Designing a small helical binder for an endonuclease domain

A tyrosine sits on a helix of the target, an endonuclease domain-containing protein from an Ignavibacteria bacterium. Acidic and hydrophobic residues surround it, and a loop rich in arginine and glycine runs alongside. A 67-residue minibinder meets this site with two helices. All structures and changes in binding here come from computation, not experiment.

Target: MRNPYEQIDMIKIARQMRKKMTPAERKLWERLRGRRLGGFKFLRQHVVRDSIADFYCHELRLIIEVDGEAHQSPIQQERDDERDFQLAAHGYCTVRVSNADVLTDLDAVCERLLDLIYAEIDHLL

Starting binder: MSAELKRAIKEFERAVRHHSERVAEILAAGGSLDDPKTVKQIAVLLQPVLNMGERLAEAAVAEARAQ

Predicted starting complex, target first:
Amino acid sequence: MRNPYEQIDMIKIARQMRKKMTPAERKLWERLRGRRLGGFKFLRQHVVRDSIADFYCHELRLIIEVDGEAHQSPIQQERDDERDFQLAAHGYCTVRVSNADVLTDLDAVCERLLDLIYAEIDHLL
Amino acid sequence: MSAELKRAIKEFERAVRHHSERVAEILAAGGSLDDPKTVKQIAVLLQPVLNMGERLAEAAVAEARAQ
Repeated sequence: MRNPYEQIDMIKIARQMRKKMTPAERKLWERLRGRRLGGFKFLRQHVVRDSIADFYCHELRLIIEVDGEAHQSPIQQERDDERDFQLAAHGYCTVRVSNADVLTDLDAVCERLLDLIYAEIDHLL
Repeated sequence: MSAELKRAIKEFERAVRHHSERVAEILAAGGSLDDPKTVKQIAVLLQPVLNMGERLAEAAVAEARAQ
């Protein structure tokens, strides 16, 4: 995609989302920031190609999404599916964690993320 | 000991275990240290160990300064 006005809009949206993290996103960020999870650097609300990732690790090309929506419109779901497919085609890995799990058992979420991180390292070989 | 330091120690131990296990698997599957591809694989596997070593040192320094 080569529409620079779409990229500018995405950057503005990402900046606003950084100001308004949900409680689950804030809890998870405290475990990710400063290389606290596995020693990997994560960025929050980061633009990756044509998408905004809740958290992104460039070293692993890993996207973490905190899923807080129970329902989305069918059109939005189709856009999300296509975006995930295009990202995967370009070597990005997307993992989704539930909002409820982050709020109720953050240690278990972080252990699962570490399992996925080590599996992704094996793929990069 | 703070929770942060305990997690850093645990994650460092995990990184070391993962590296050791994966290197052993590569060599058992016929990997050769004379093969640059094999050496590169082993070097990539070392990166989490190096990252967690730095993180562990930072957590230990932070705990020492808080005491």

Each step mutates the binder and is compared with the parent sequence, the best design so far.

What follows from changing arginine 14 to methionine? On the binder's first helix, Arg14 forms salt bridges with the target's Glu111 and Asp115 and lies against Leu114 and Tyr118. The mutation is predicted to impair binding. No reliable complex emerges, probably because methionine offers the acids no charge.

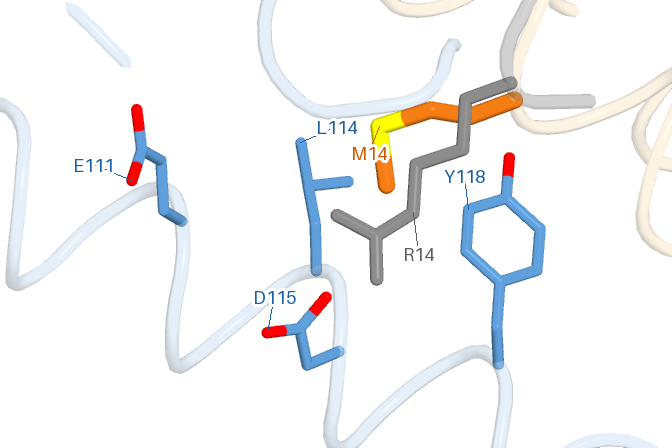
Arginine 14 to methionine near Glu111, Leu114, Asp115 and Tyr118, with the old side chain gray, the new one orange and target residues blue. In every panel, a dashed line is a polar contact in that particular model; the discussion ignores those that don't recur across predictions.

How does glutamine 41 to lysine fare? Gln41, on the second helix, rests against the target's Leu125. The modelled interaction gets stronger, and Lys41 is kept. It touches the same leucine, so the contacts leave the gain unexplained.

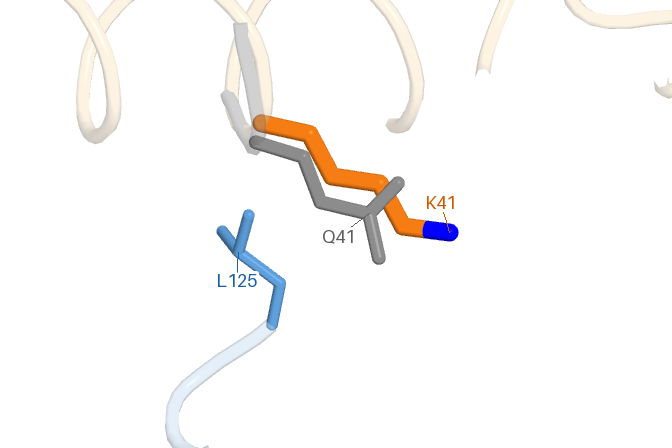
Glutamine 41 to lysine beside the target's Leu125.

What about valine 44 to isoleucine, a turn further along? Val44 also touches the target's Leu125. This variant is expected to be a stronger binder and becomes the parent sequence. Isoleucine keeps the contact, and its extra carbon may fit the leucine more snugly.

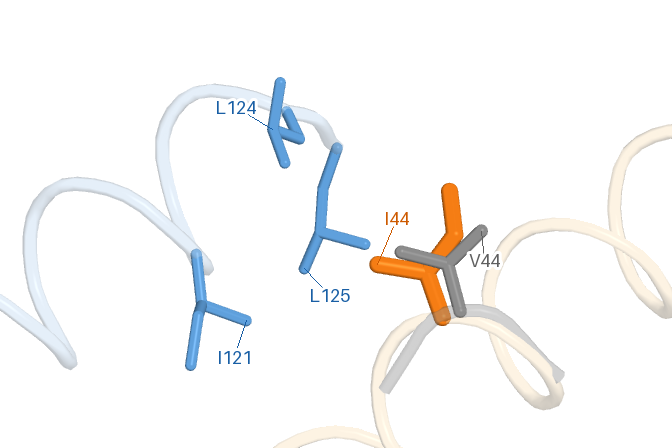
Valine 44 to isoleucine near the target's Ile121, Leu124 and Leu125.

What happens with glutamate 4 to arginine, proline 48 to isoleucine and glutamate 58 to lysine together? Glu4 pairs with the target's Arg36, Pro48 nestles against Phe40, Tyr118 and Ile121, and Glu58 grazes Gly34. The variant is far inferior by the score, with no dependable placement. Repulsion from Arg36 or crowding at position 48 could be responsible, but the effects cannot be separated.

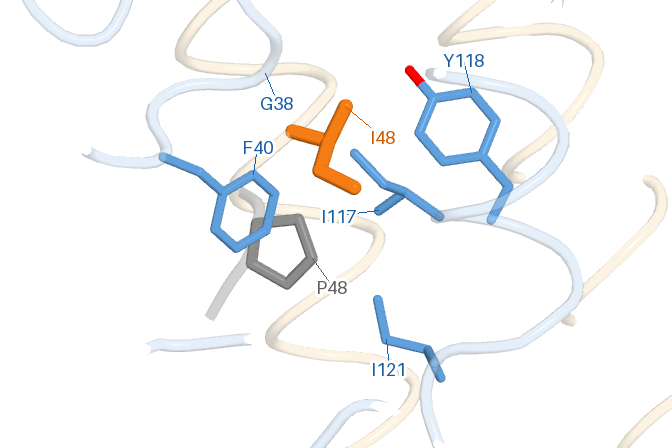
Proline 48 to isoleucine near the target's Phe40, Tyr118 and Ile121.

What does arginine 22 to alanine do? Arg22, on the first helix, forms a salt bridge with the target's Asp122. The mutation is predicted to impair binding severely. The complex cannot be modelled with confidence, which suggests that this charge pair helps hold the helix in place.

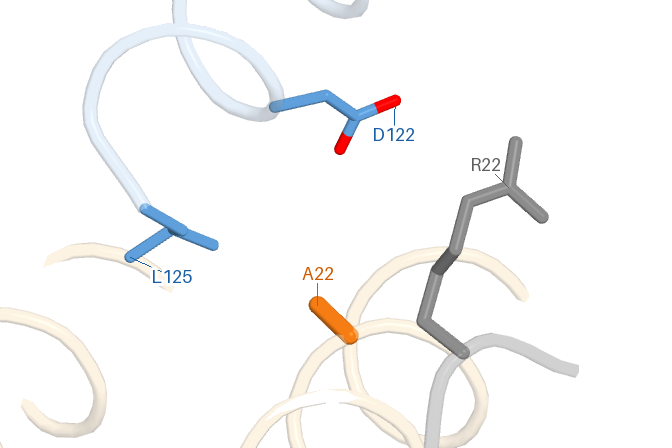
Arginine 22 to alanine near the target's Asp122 and Leu125.

How does arginine 55 to tyrosine compare? Arg55, on the second helix, leans on the target's Arg35 and Arg36, close to the latter's positive charge. The modelled interaction gets weaker. Tyrosine removes the like charge but touches only Arg36, and may fit the loop poorly in this setting.

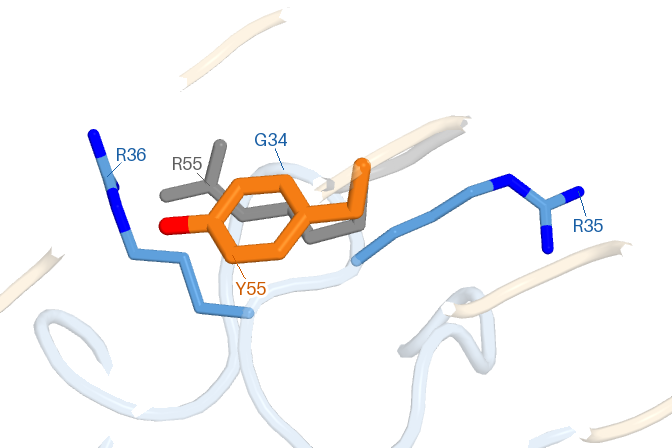
Arginine 55 to tyrosine near the target's Gly34, Arg35 and Arg36.

What comes of isoleucine 44 to tyrosine? Ile44 sits against the target's Leu125. The result is expected to be a much weaker binder. Tyr44 still reaches the leucine, but the binder's Arg14 loses its salt bridge with Glu111, so the bulky ring may shift the whole binder.

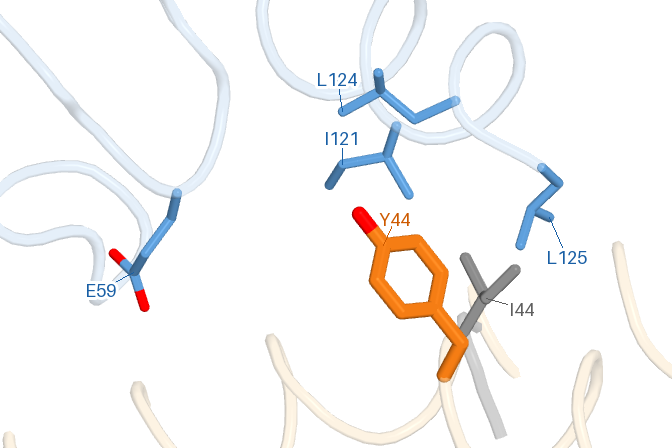
Isoleucine 44 to tyrosine near the target's Glu59, Ile121, Leu124 and Leu125.

And glutamate 11 to glutamine? From the first helix, Glu11 hydrogen-bonds to the backbone of the target's Gly38 and touches Leu114. The mutation is predicted to improve binding and is carried forward. Gln11 keeps these contacts and also bonds to the backbone of Arg36, probably because an amide can donate hydrogen bonds as well as accept them.

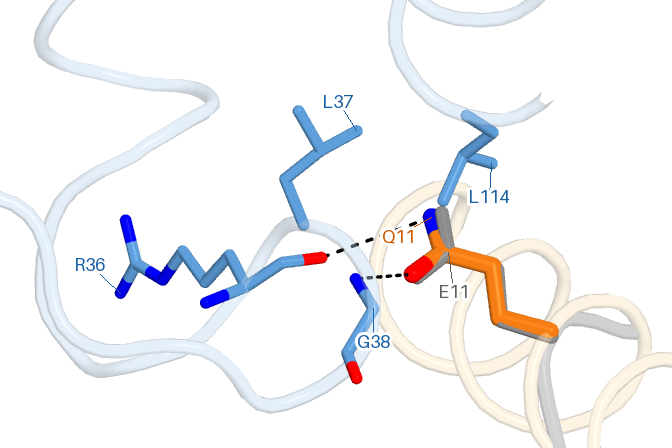
Glutamate 11 to glutamine near the target's Arg36, Leu37, Gly38 and Leu114.

What is the effect of arginine 14 to isoleucine? Arg14 still spans the target's Glu111, Leu114, Asp115 and Tyr118. The modelled interaction gets much weaker. Ile14 touches only Tyr118, while the binder's His18 loses its hydrogen bond to Asp122 and its Leu45 leaves Leu125. As with methionine, a hydrophobic side chain seems unable to replace the charge.

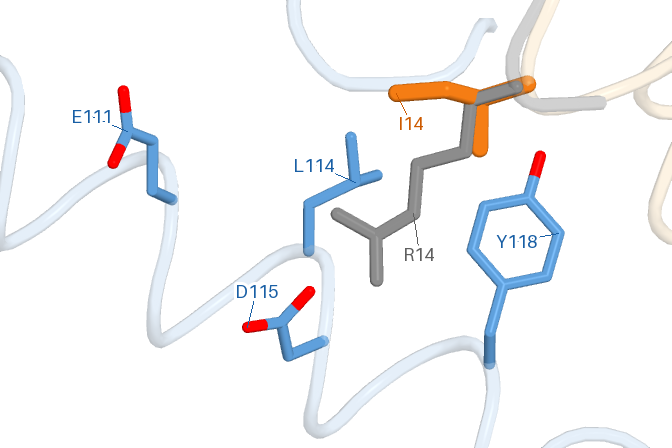
Arginine 14 to isoleucine near the target's Glu111, Leu114, Asp115 and Tyr118.

Does arginine 22 to lysine make a difference? Arg22 lies against the target's Asp122 and pairs with its charge. Predicted binding is about the same, and the parent sequence stays. Lysine keeps the salt bridge, and the binder's Lys10 picks one up with Glu111. Set beside alanine, this suggests that either positive side chain will serve.

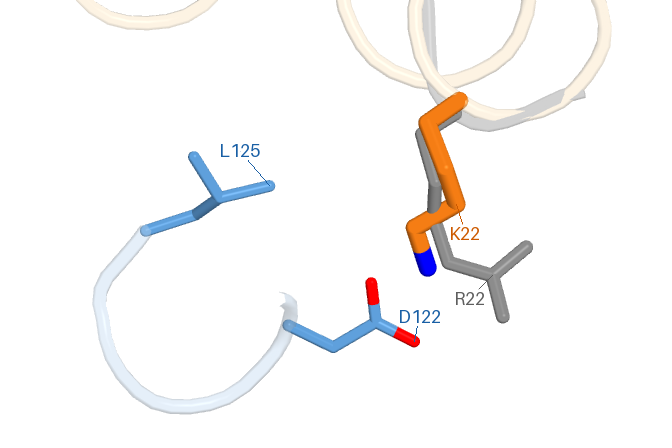
Arginine 22 to lysine near the target's Asp122 and Leu125.

How do glutamate 4 to aspartate, histidine 18 to threonine and methionine 52 to phenylalanine work together? Glu4 pairs with the target's Arg36, His18 touches Tyr118 and hydrogen-bonds to Asp122, and Met52 covers Gly38 and Gly39. The variant is expected to be a far weaker binder, and no trustworthy arrangement is found. Shorter side chains may fall short of their partners, or the ring may crowd the glycines; no single mutation can be blamed.

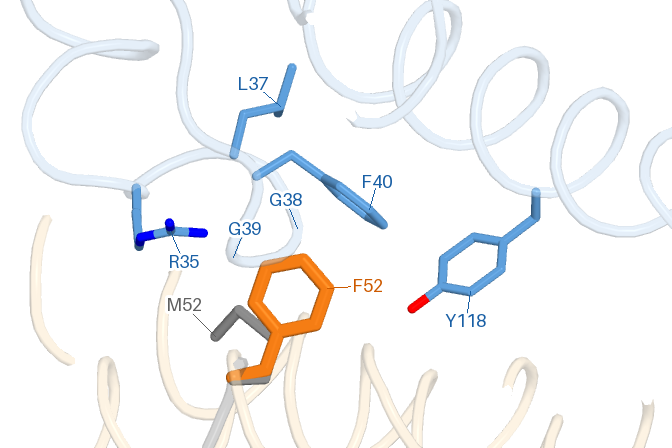
Methionine 52 to phenylalanine, laid onto the parent sequence's pose, near the target's Gly38, Gly39 and Phe40.

What about glutamine 11 to valine? Gln11 bonds to the backbone of the target's Arg36 and Gly38 and touches Leu114. This is predicted to impair binding greatly, leaving the binder's position uncertain. Unlike glutamate and glutamine, valine is short and has no side-chain group for hydrogen bonding, which probably explains the loss.

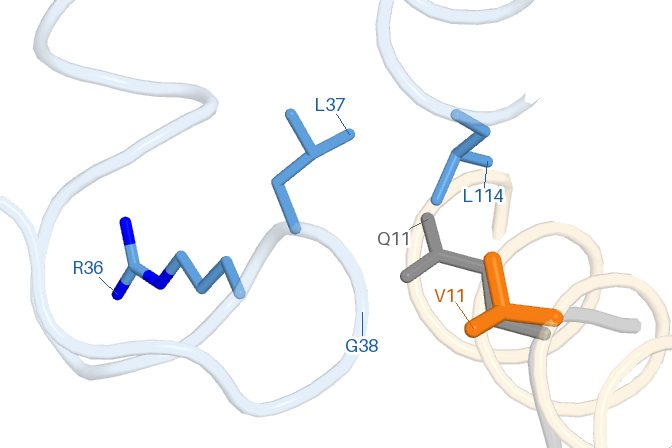
Glutamine 11 to valine near the target's Arg36, Leu37, Gly38 and Leu114.

Where does arginine 55 to isoleucine lead? Arg55 rests on the target's Arg35 and Arg36. The variant is about level by the score and is not kept. Ile55 touches only Arg35, so relief from repulsion may offset the lost packing, although tyrosine did not strike that balance.

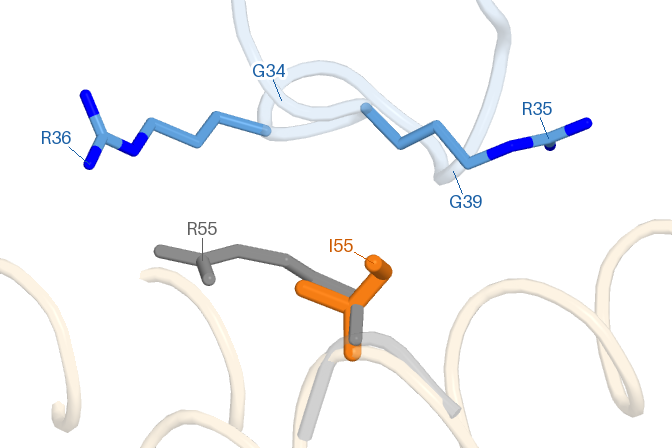
Arginine 55 to isoleucine near the target's Gly34, Arg35, Arg36 and Gly39.

What happens with histidine 18 to valine? His18, on the first helix, meets the target's Tyr118 and hydrogen-bonds to Asp122. The modelled interaction hardly changes, and the parent sequence stands. Val18 keeps only the tyrosine contact, suggesting that the hydrogen bond is dispensable. Elsewhere, the binder's Pro48 replaces Lys41 and Leu45 against Leu125, and Gln11 loses its bond to Arg36.

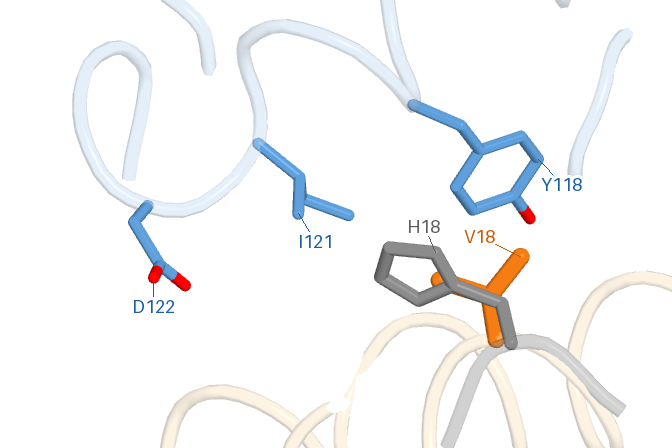
Histidine 18 to valine near the target's Tyr118, Ile121 and Asp122.

How does asparagine 51 to histidine turn out? Asn51, on the second helix, touches the target's Gly39 and hydrogen-bonds to its backbone. The variant is inferior by the score. His51 contacts Arg35 and Gly39 without that bond, and its ring may be too bulky so close to the loop.

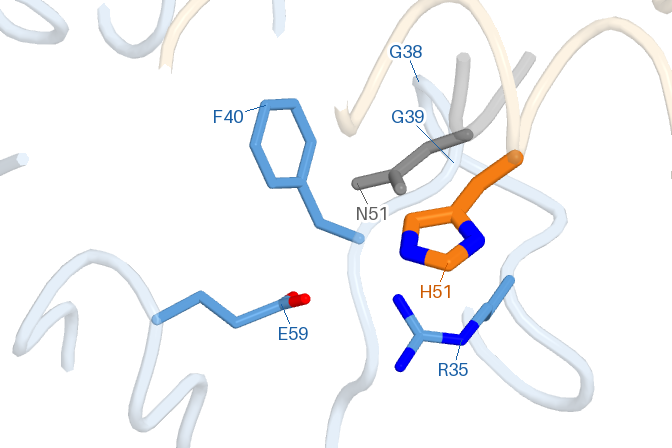
Asparagine 51 to histidine near the target's Arg35, Gly38, Gly39 and Phe40.

What results from combining arginine 22 to lysine, asparagine 51 to glycine and arginine 55 to tyrosine? The old residues meet the target at Asp122, at Gly39, and at Arg35 and Arg36, respectively. The combination is predicted to improve binding, and all three are kept. Lys22 holds the salt bridge, Gly51 only brushes the loop, and Tyr55 lies against both arginines and hydrogen-bonds to Arg36. The binder's Ala15 gains a backbone hydrogen bond to Tyr118, and its Gln47 reaches Phe40. Alone, lysine was neutral and tyrosine unfavorable, so glycine may make room for the ring to settle, but it is never tested separately.

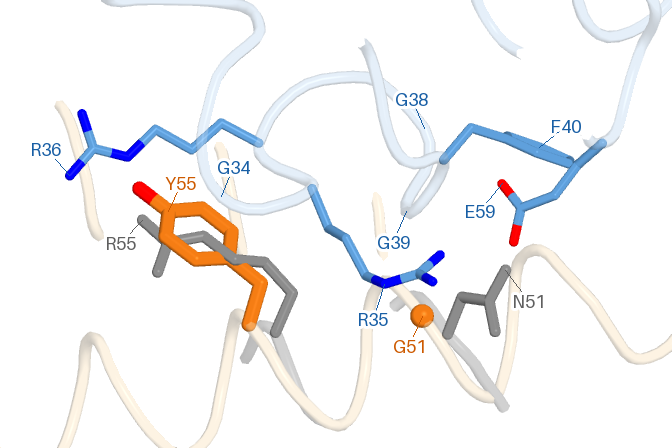
Arginine 55 to tyrosine and asparagine 51 to glycine near the target's Arg35, Arg36, Gly38 and Gly39.

That variant is the best overall, carrying Gln11, Lys22, Lys41, Ile44, Gly51 and Tyr55. It is expected to be a far stronger binder than the starting design, and its interface is modelled with confidence.

Final binder: MSAELKRAIKQFERAVRHHSEKVAEILAAGGSLDDPKTVKKIAILLQPVLGMGEYLAEAAVAEARAQ

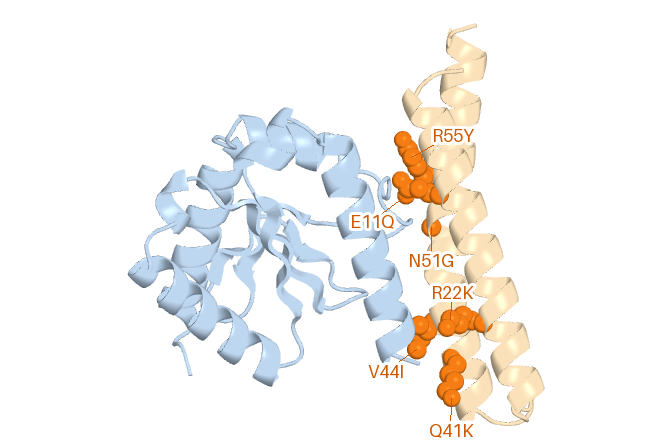
The final complex, with the target pale blue, the binder pale orange and side chains that differ from the start as orange spheres.

For this target, the predictions favor positive charges facing the acidic helix: arginine at binder position 14, reaching Asp115 and lying against Tyr118, and arginine or lysine at 22 for Asp122. They favor glutamine at 11 for the loop backbone, and lysine at 41 with a medium-sized aliphatic residue at 44 against Leu125. Position 18 tolerates histidine or valine. Tyrosine at 55 is favored only in the combination that includes glycine at 51.

The predictions argue against uncharged replacements at 14 and 22, valine at 11, tyrosine at 44 and histidine at 51. The binder's Glu4, Pro48 and Met52 keep their contacts with Arg36, the hydrophobic patch around Tyr118 and the loop glycines, respectively. Retaining them is the cautious choice, though their individual contributions remain untested.